The target was an SRPBCC domain-containing protein from Streptomycetaceae.

Target sequence: MTVTHPWPWPPAHQPDRSALAVHNDVTTDLSPHDLWPVLLAAANWPTWYANARHVVLPPGQRHLALGTTFTWTTFHLRIESTVRECVPESRLAWDGRALGAAGYHRWALHPTAGGGTHLVTEEVQHGPAARLAAPAMRRALQRRHQIWLEGLVRHTRRNLA

Starting minibinder: MSRRERYIAALERARRRYEERGDRDSPAYKGLERILELAKAGRISDEELLFVVSVVYSMELDD

Backbone model:
């Protein structure tokens, strides 16, 4: 079990005040150093994660960085996201907006004792329709986000082979 | 079929998948029933329906 350090959510994105919150994780023998650049290369997500499409970063930029605004399609919704937190090999977070929807997504890479990673991804979403449908939406988000997490691990492993 | 009618049909398919899994008493099933009720009564906007449908039914929309 890795020791987690406090990582507060922004005031506007507290899970207990949001319409829904989802949490996914996986543990792998791949290091944070190996996983990090694959996670940051958002323009390449569509090559290994089908729920990410048409990922557009600023001209000439291939990796997410603090303050990056990027647009992409996920869940068939066109999202504009801005990176709000980016601590190398450790923490990445962005907010996102679509047709009246708003949310916050964050990734944590926690090193394990054997040189691997406990990889976590979490998201909160807002809005009255999301609140009514939260149990079903949570299930769908958790399913897709688990595919994303496990895809990151698989794709990183392929790159090292 | 109108865009709204397609969204309602997609939610009905999602509800049937919960029924097939035996989830009729679950909060997820009840939430879908409530959204469908409001959508059919014209009390939920197209934007709200699109958001819910897109997330809940993402795998089907990829077909």
């Amino acid at each position: 079990m890795t020791v987690t350090h406090p990582w507060p959510w922004p005031p506007a994105h507290q899970p207990d005040r949001s319409a829904l919150a989802v949490h996914n994780d996986v543990t792998t023998d791949l290091s944070p150093h190996d996983l990090w650049p694959v996670l940051l290369a958002a323009a390449n997500w569509p090559t290994w994660y089908a729920n990410a499409r048409h990922v557009v970063l600023p001209p000439g930029q291939r990796h997410l960085a603090l303050g990056t605004t990027f647009t992409w399609t996920t869940f068939h919704l066109r999202i504009e996201s801005t990176v709000r937190e980016c601590v190398p090999e450790s923490r990445l977070a962005w907010d996102g907006r679509a047709l009246g929807a708003a949310g916050y997504h964050r990734w944590a890479l926690h090193p394990t004792a054997g040189g691997g990673t406990h990889l976590v991804t979490e998201e909160v979403q807002h809005g009255p329709a999301a609140r009514l449908a939260a149990p079903a939406m949570r299930r769908a988000l958790q399913r897709r986000h688990q595919i994303w997490l496990e895809g990151l691990v698989r794709h990183t492993r392929r790159n090292l082979a | 079929m109108s865009r709204r009618e397609r969204y309602i049909a997609a939610l009905e398919r999602a509800r049937r998948r919960y029924e097939e899994r035996g989830d009729r008493d679950s909060p997820a099933y009840k939430g879908l029933e409530r959204i469908l009720e409001l959508a059919k009564a014209g009390r939920i906007s197209d934007e709200e329906l699109l958001f819910v449908v897109s997330v809940v039914y993402s795998m089907e929309l990829d077909d």

All structures and binding changes described here were computed, not measured.

## Round 1: L50E/V55E/D62E

Our calculations indicated that L50E/V55E/D62E strongly disfavored complex formation relative to the starting design. Binder L50 had rested on target L77, V55 on target F75, M137 and L141, and D62 had paired with target R144. The variant could not be placed reliably, possibly because two new charges faced a nonpolar surface.

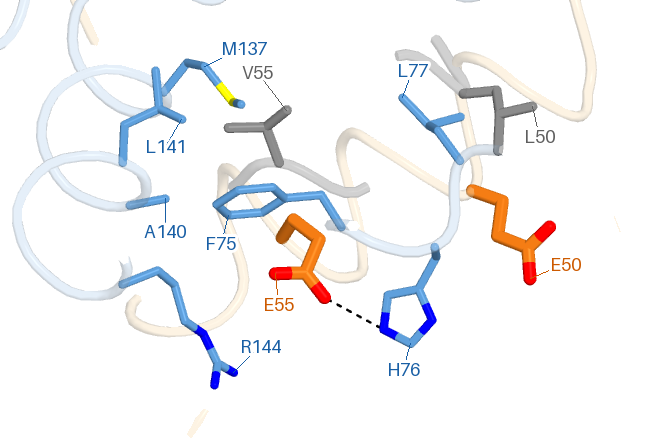
V55E and L50E (old side chains gray, new orange) near target F75, L77, M137 and L141 (blue). These views use one predicted model apiece and draw its polar contacts as dashes; the discussion ignores those that don't recur across predictions.

## Round 2: E48L/F51Y/L61T

The predicted affinity conferred by E48L/F51Y/L61T trailed that of the running best. Binder F51 had nestled among target L77, A101, Q125 and M137, while E48 met target A129 and L61 met target H76. Without a dependable pose, the cause remained unclear.

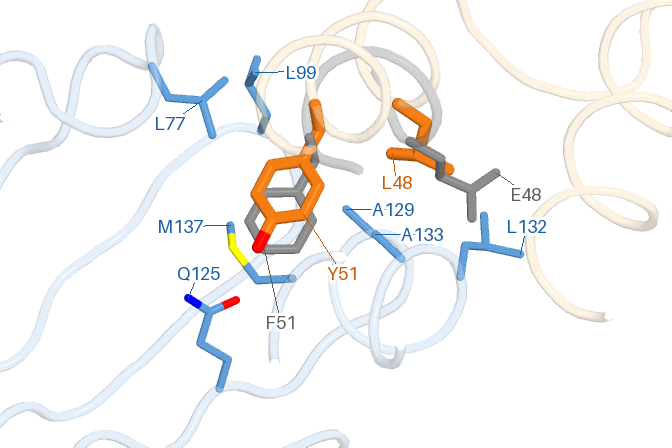
F51Y and E48L near target L77, Q125, A129 and M137.

## Round 3: L32V

L32V on the binder left predicted binding about flat, and was not kept. The shorter side chain on helix 2 only grazed target A136, suggesting that leucine's closer packing had contributed little.

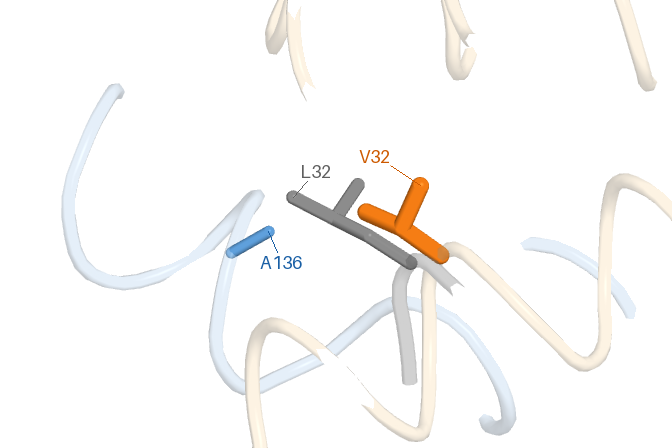
L32V beside target A136.

## Round 4: L38R

Comparing L38R with the running best gave the variant a large predicted binding advantage. On helix 2, leucine had scarcely reached target L132, whereas arginine lay against it. Arginine's long hydrocarbon stem can pack while its charged tip stays in water, which may have helped. The replacement was carried forward.

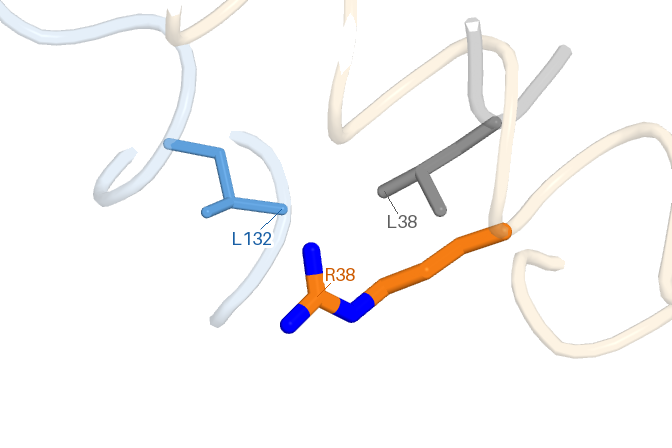
L38R beside target L132.

## Round 5: A28V/E48R/L61E

Carrying A28V/E48R/L61E, the binder was expected to attach far more firmly, and all three replacements were kept. V28 packed against target P135 and A136, which alanine had only brushed. On helix 3, R48 reached target P128 as well as A129, and E61 replaced an unengaged leucine with a hydrogen bond to target H76 and a salt bridge to target R144.

The pose also shifted: target L132 lost binder R38 and gained binder I44. No single replacement could be given the credit.

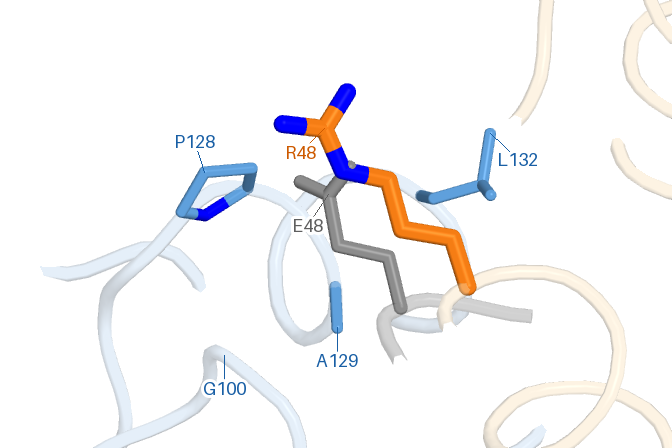
E48R near target P128, A129 and L132.

## Round 6: G31L/I35T

The model indicated that G31L/I35T made complex formation much less favorable. On helix 2, L31 gained contact with target L132 and A133, but the smaller, more polar T35 nearly let go of L132. Binder V28 and I44 also lost their packing, so the bulk added at position 31 may have displaced useful contacts.

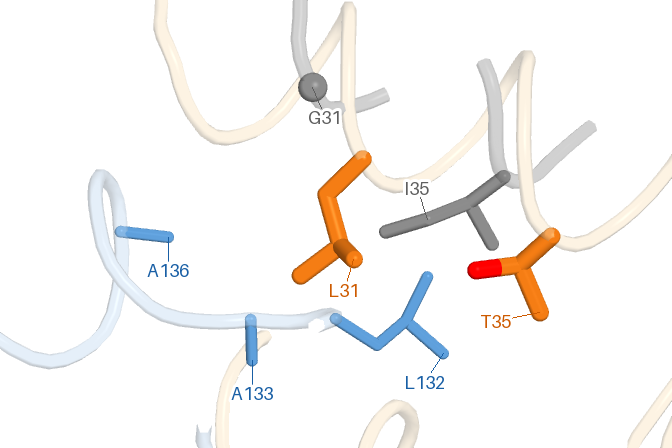
G31L and I35T near target L132, A133 and A136.

## Round 7: Y57K/M59I

With Y57K/M59I, computed affinity exceeded that of the running best, and both replacements were carried forward. On helix 3, K57 leaned on target H76, which tyrosine had hardly touched. Branched I59 retained methionine's contacts with target A136 and R139 and added A140. Closer packing at either site could have explained the gain.

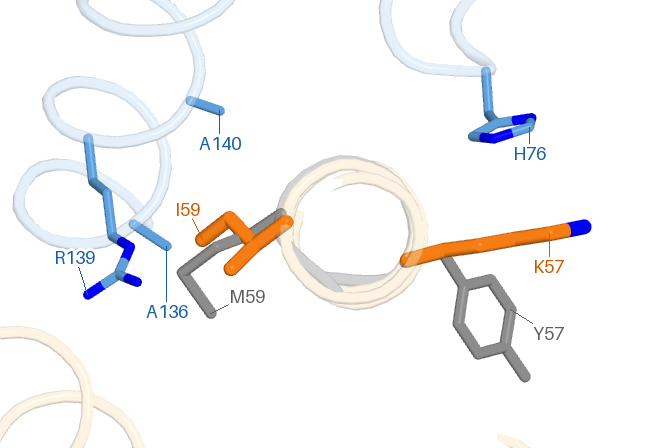
M59I and Y57K near target H76, A136, R139 and A140.

## Round 8: E61L

E61L sent predicted binding down against the running best. Restoring leucine removed the hydrogen bond to target H76 and the salt bridge to target R144. This reversal isolated one replacement from round 5 and suggested that glutamate suited this polar, positively charged patch.

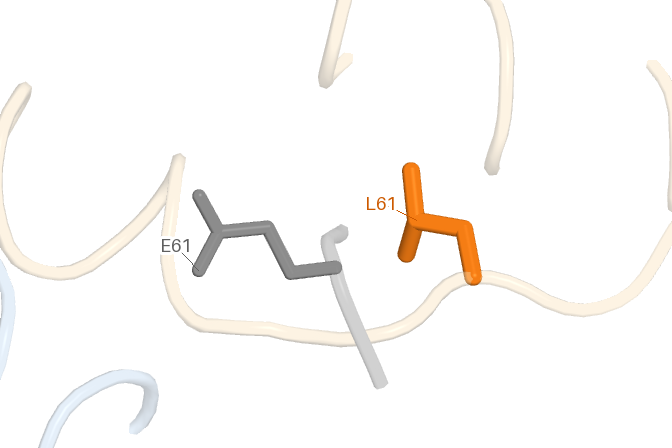
E61L, with the earlier binder overlaid on the new pose and no target residue near enough to draw.

## Round 9: F51H

Between F51H and the running best, modelled binding heavily favored the running best. Histidine made a hydrogen bond to the backbone of target L99 but gave up phenylalanine's contacts with target A101, A133 and M137. The polar bond apparently could not repay the lost hydrophobic packing.

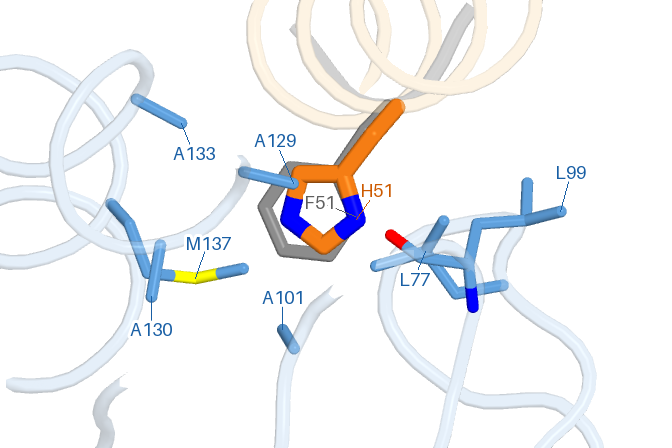
F51H among target L77, L99, A101, A133 and M137.

## Round 10: R48H/D62N/D63N

With R48H/D62N/D63N, the binder was predicted to hold on far less firmly. The pose shifted, and H48 lost arginine's contacts with target P128 and A129. At the binder's C-terminus, salt bridges to target R139, R143 and R144 gave way to hydrogen bonds with R139 and R144. Neutral amides were plausibly poorer partners for this arginine cluster.

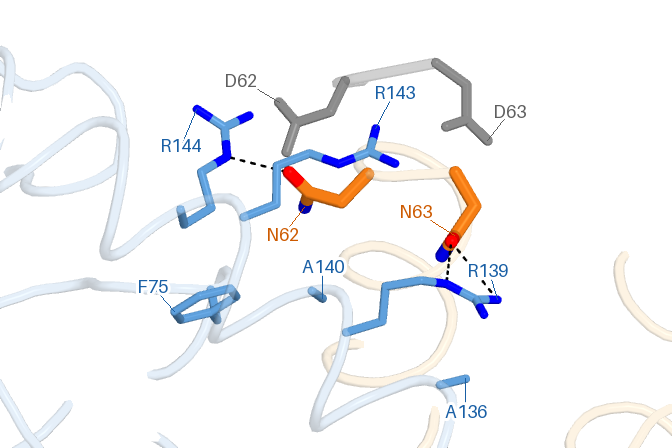
D62N and D63N near target R139, R143 and R144.

## Round 11: R34I/R48Y/L50F

Our calculations showed R34I/R48Y/L50F strongly disfavoring the complex. I34 lost a marginal contact with target P135, Y48 added target L132, and F50 met target L77 instead of L99. Packing alone did not explain so large a drop; the removal of two charged side chains may have mattered.

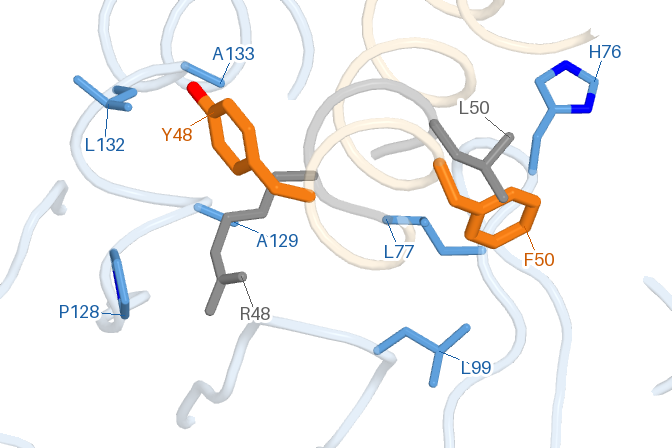
R48Y and L50F near target L77, L99, P128 and L132.

## Round 12: E47D

The modelled affinity conferred by E47D roughly equalled that of the running best, which stayed in place. The shorter acid on helix 3 still rested on target L99, so side-chain length seemed unimportant here.

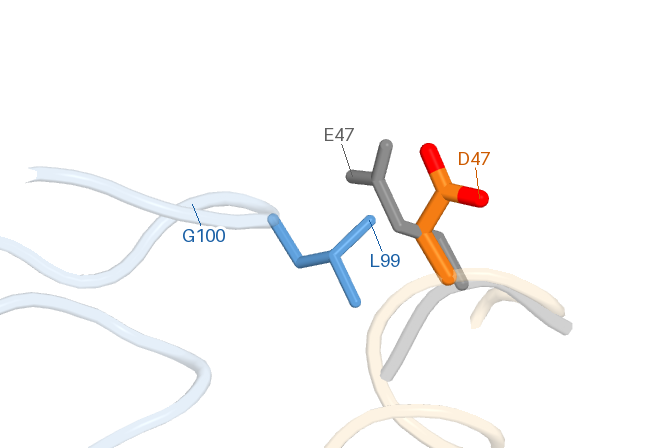
E47D beside target L99 and G100.

## Round 13: Y18I/V28I/I44K

Y18I/V28I/I44K brought computed binding sharply down. On helix 1, I18 lost a faint contact with target R139, while I28 on helix 2 added target P135. In the loop, K44 still touched target L132 but placed a charge near that nonpolar side chain, one possible cost among the combined replacements.

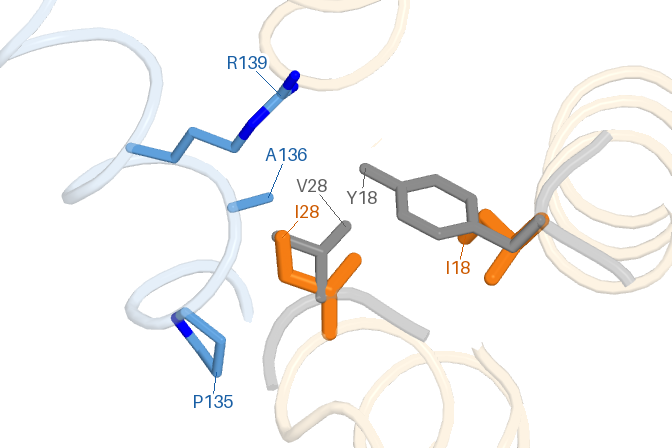
V28I and Y18I near target P135, A136 and R139.

## Round 14: R34I/R48M

Setting R34I/R48M against the running best left the predicted advantage with the running best. M48 kept target P128 and A129 and added L132, while I34 had no stable partner. As in round 11, extra nonpolar contact apparently failed to compensate for the two arginines, although neither was tested alone.

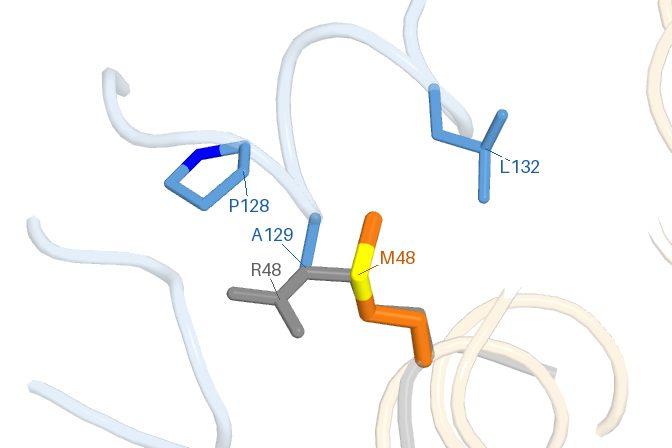
R48M near target P128, A129 and L132.

## Round 15: E47V

Carrying E47V, the binder was expected to attach about as firmly as before, and E47 was retained. Valine touched target L99 just as both acids had, suggesting that this position did not need a charge.

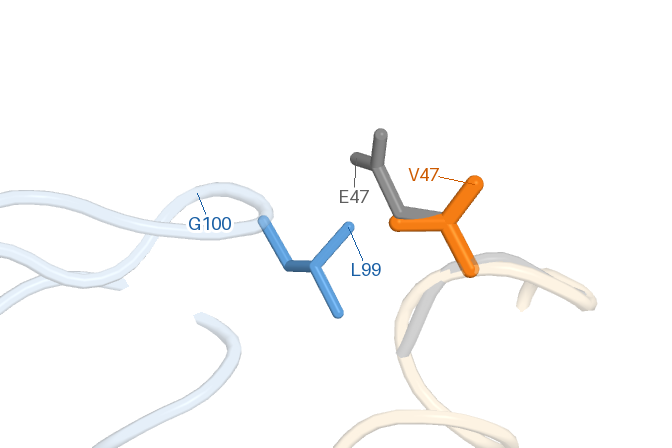
E47V beside target L99 and G100.

## Round 16: V55D

By our calculations, V55D strongly disfavored complex formation. Valine had sat against target A136 and M137. The variant adopted a different pose, with D55 salt-bridged to target R131. Echoing round 1, an acid seemed incompatible with the nonpolar center of the original interface.

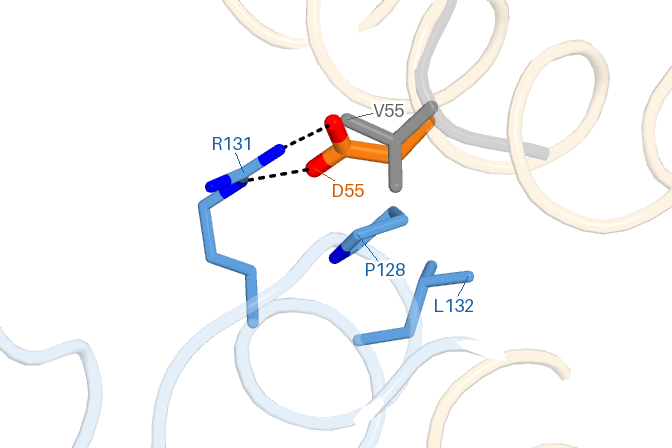
V55D near target P128, R131 and L132, with the earlier binder overlaid on the new pose.

## Round 17: V28L/F51Y/E61R

Predicted affinity with V28L/F51Y/E61R fell far behind that of the running best. L28 added target P135, and Y51 hydrogen-bonded to target Q125. However, R61, while still bonded to target H76, lost the salt bridge to target R144 and approached the like charge of target R53. This charge reversal was a plausible cause, though it was not isolated.

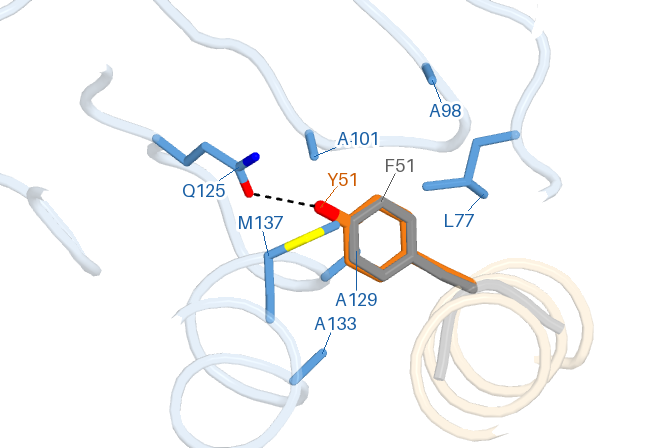
F51Y among target L77, A101, Q125 and M137.

## Round 18: F51I/V52I

F51I/V52I left modelled binding essentially level, and was not adopted. I51 packed against target L77, L99 and A129, while I52 preserved valine's contacts with target L132 and A133. Unlike histidine, isoleucine kept position 51 nonpolar, which may have made losing the ring tolerable; new packing by binder P27 and I35 may also have compensated.

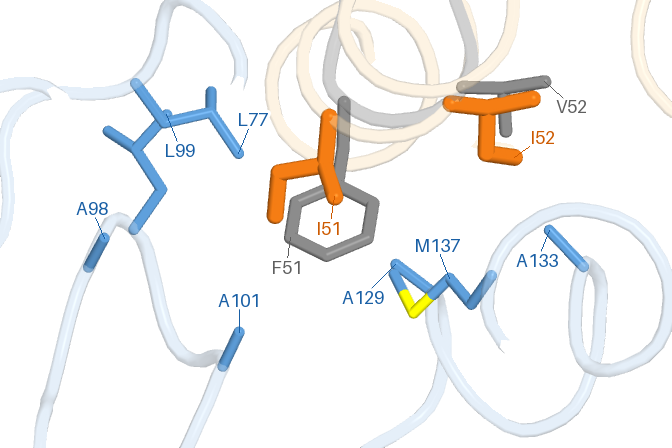
F51I and V52I near target L77, L99, A129 and A133.

## The resulting design and its lessons

The best design overall carried A28V/L38R/E48R/Y57K/M59I/L61E. It had a confidently modelled interface and was predicted to bind far better than the starting design.

Final sequence: MSRRERYIAALERARRRYEERGDRDSPVYKGLERILERAKAGRISDERLLFVVSVVKSIEEDD

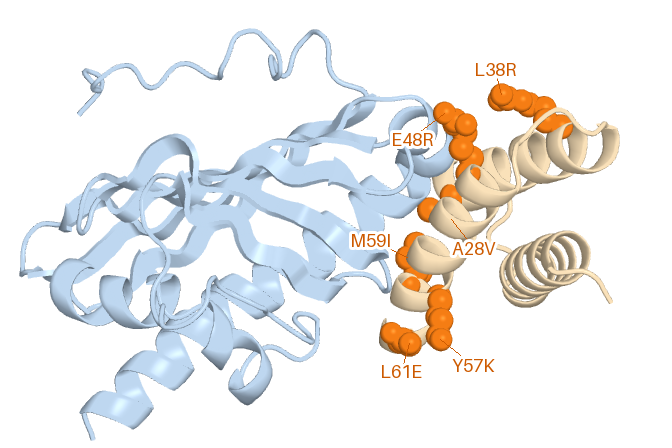
The final complex, with the target pale blue, the binder pale orange and the replaced side chains as orange spheres.

The predictions favored a nonpolar core on binder helix 3, with F51, V52, V55 and I59 covering target L77, A101 and the helical surface from A129 to A140. Binder V28, I35 and I44 flanked this core against target A136 and L132.

At the C-terminal end, they favored acids: binder E61 facing target H76 and R144, and probably D62 and D63 facing the target's R139, R143 and R144 cluster. Arginine at binder position 38 helped on its own, although its contact later disappeared, while support for R48 and K57 came only from combined replacements. Binder positions 32 and 47 tolerated the alternatives tried.

The predictions argued against acids at binder position 55, histidine at 51 and removal of the acid at 61. Tyrosine at 51 and added bulk at 31 were also suspect, though tested only in combination. Matching the target's local chemistry was a better guide to predicted binding than simply adding contacts.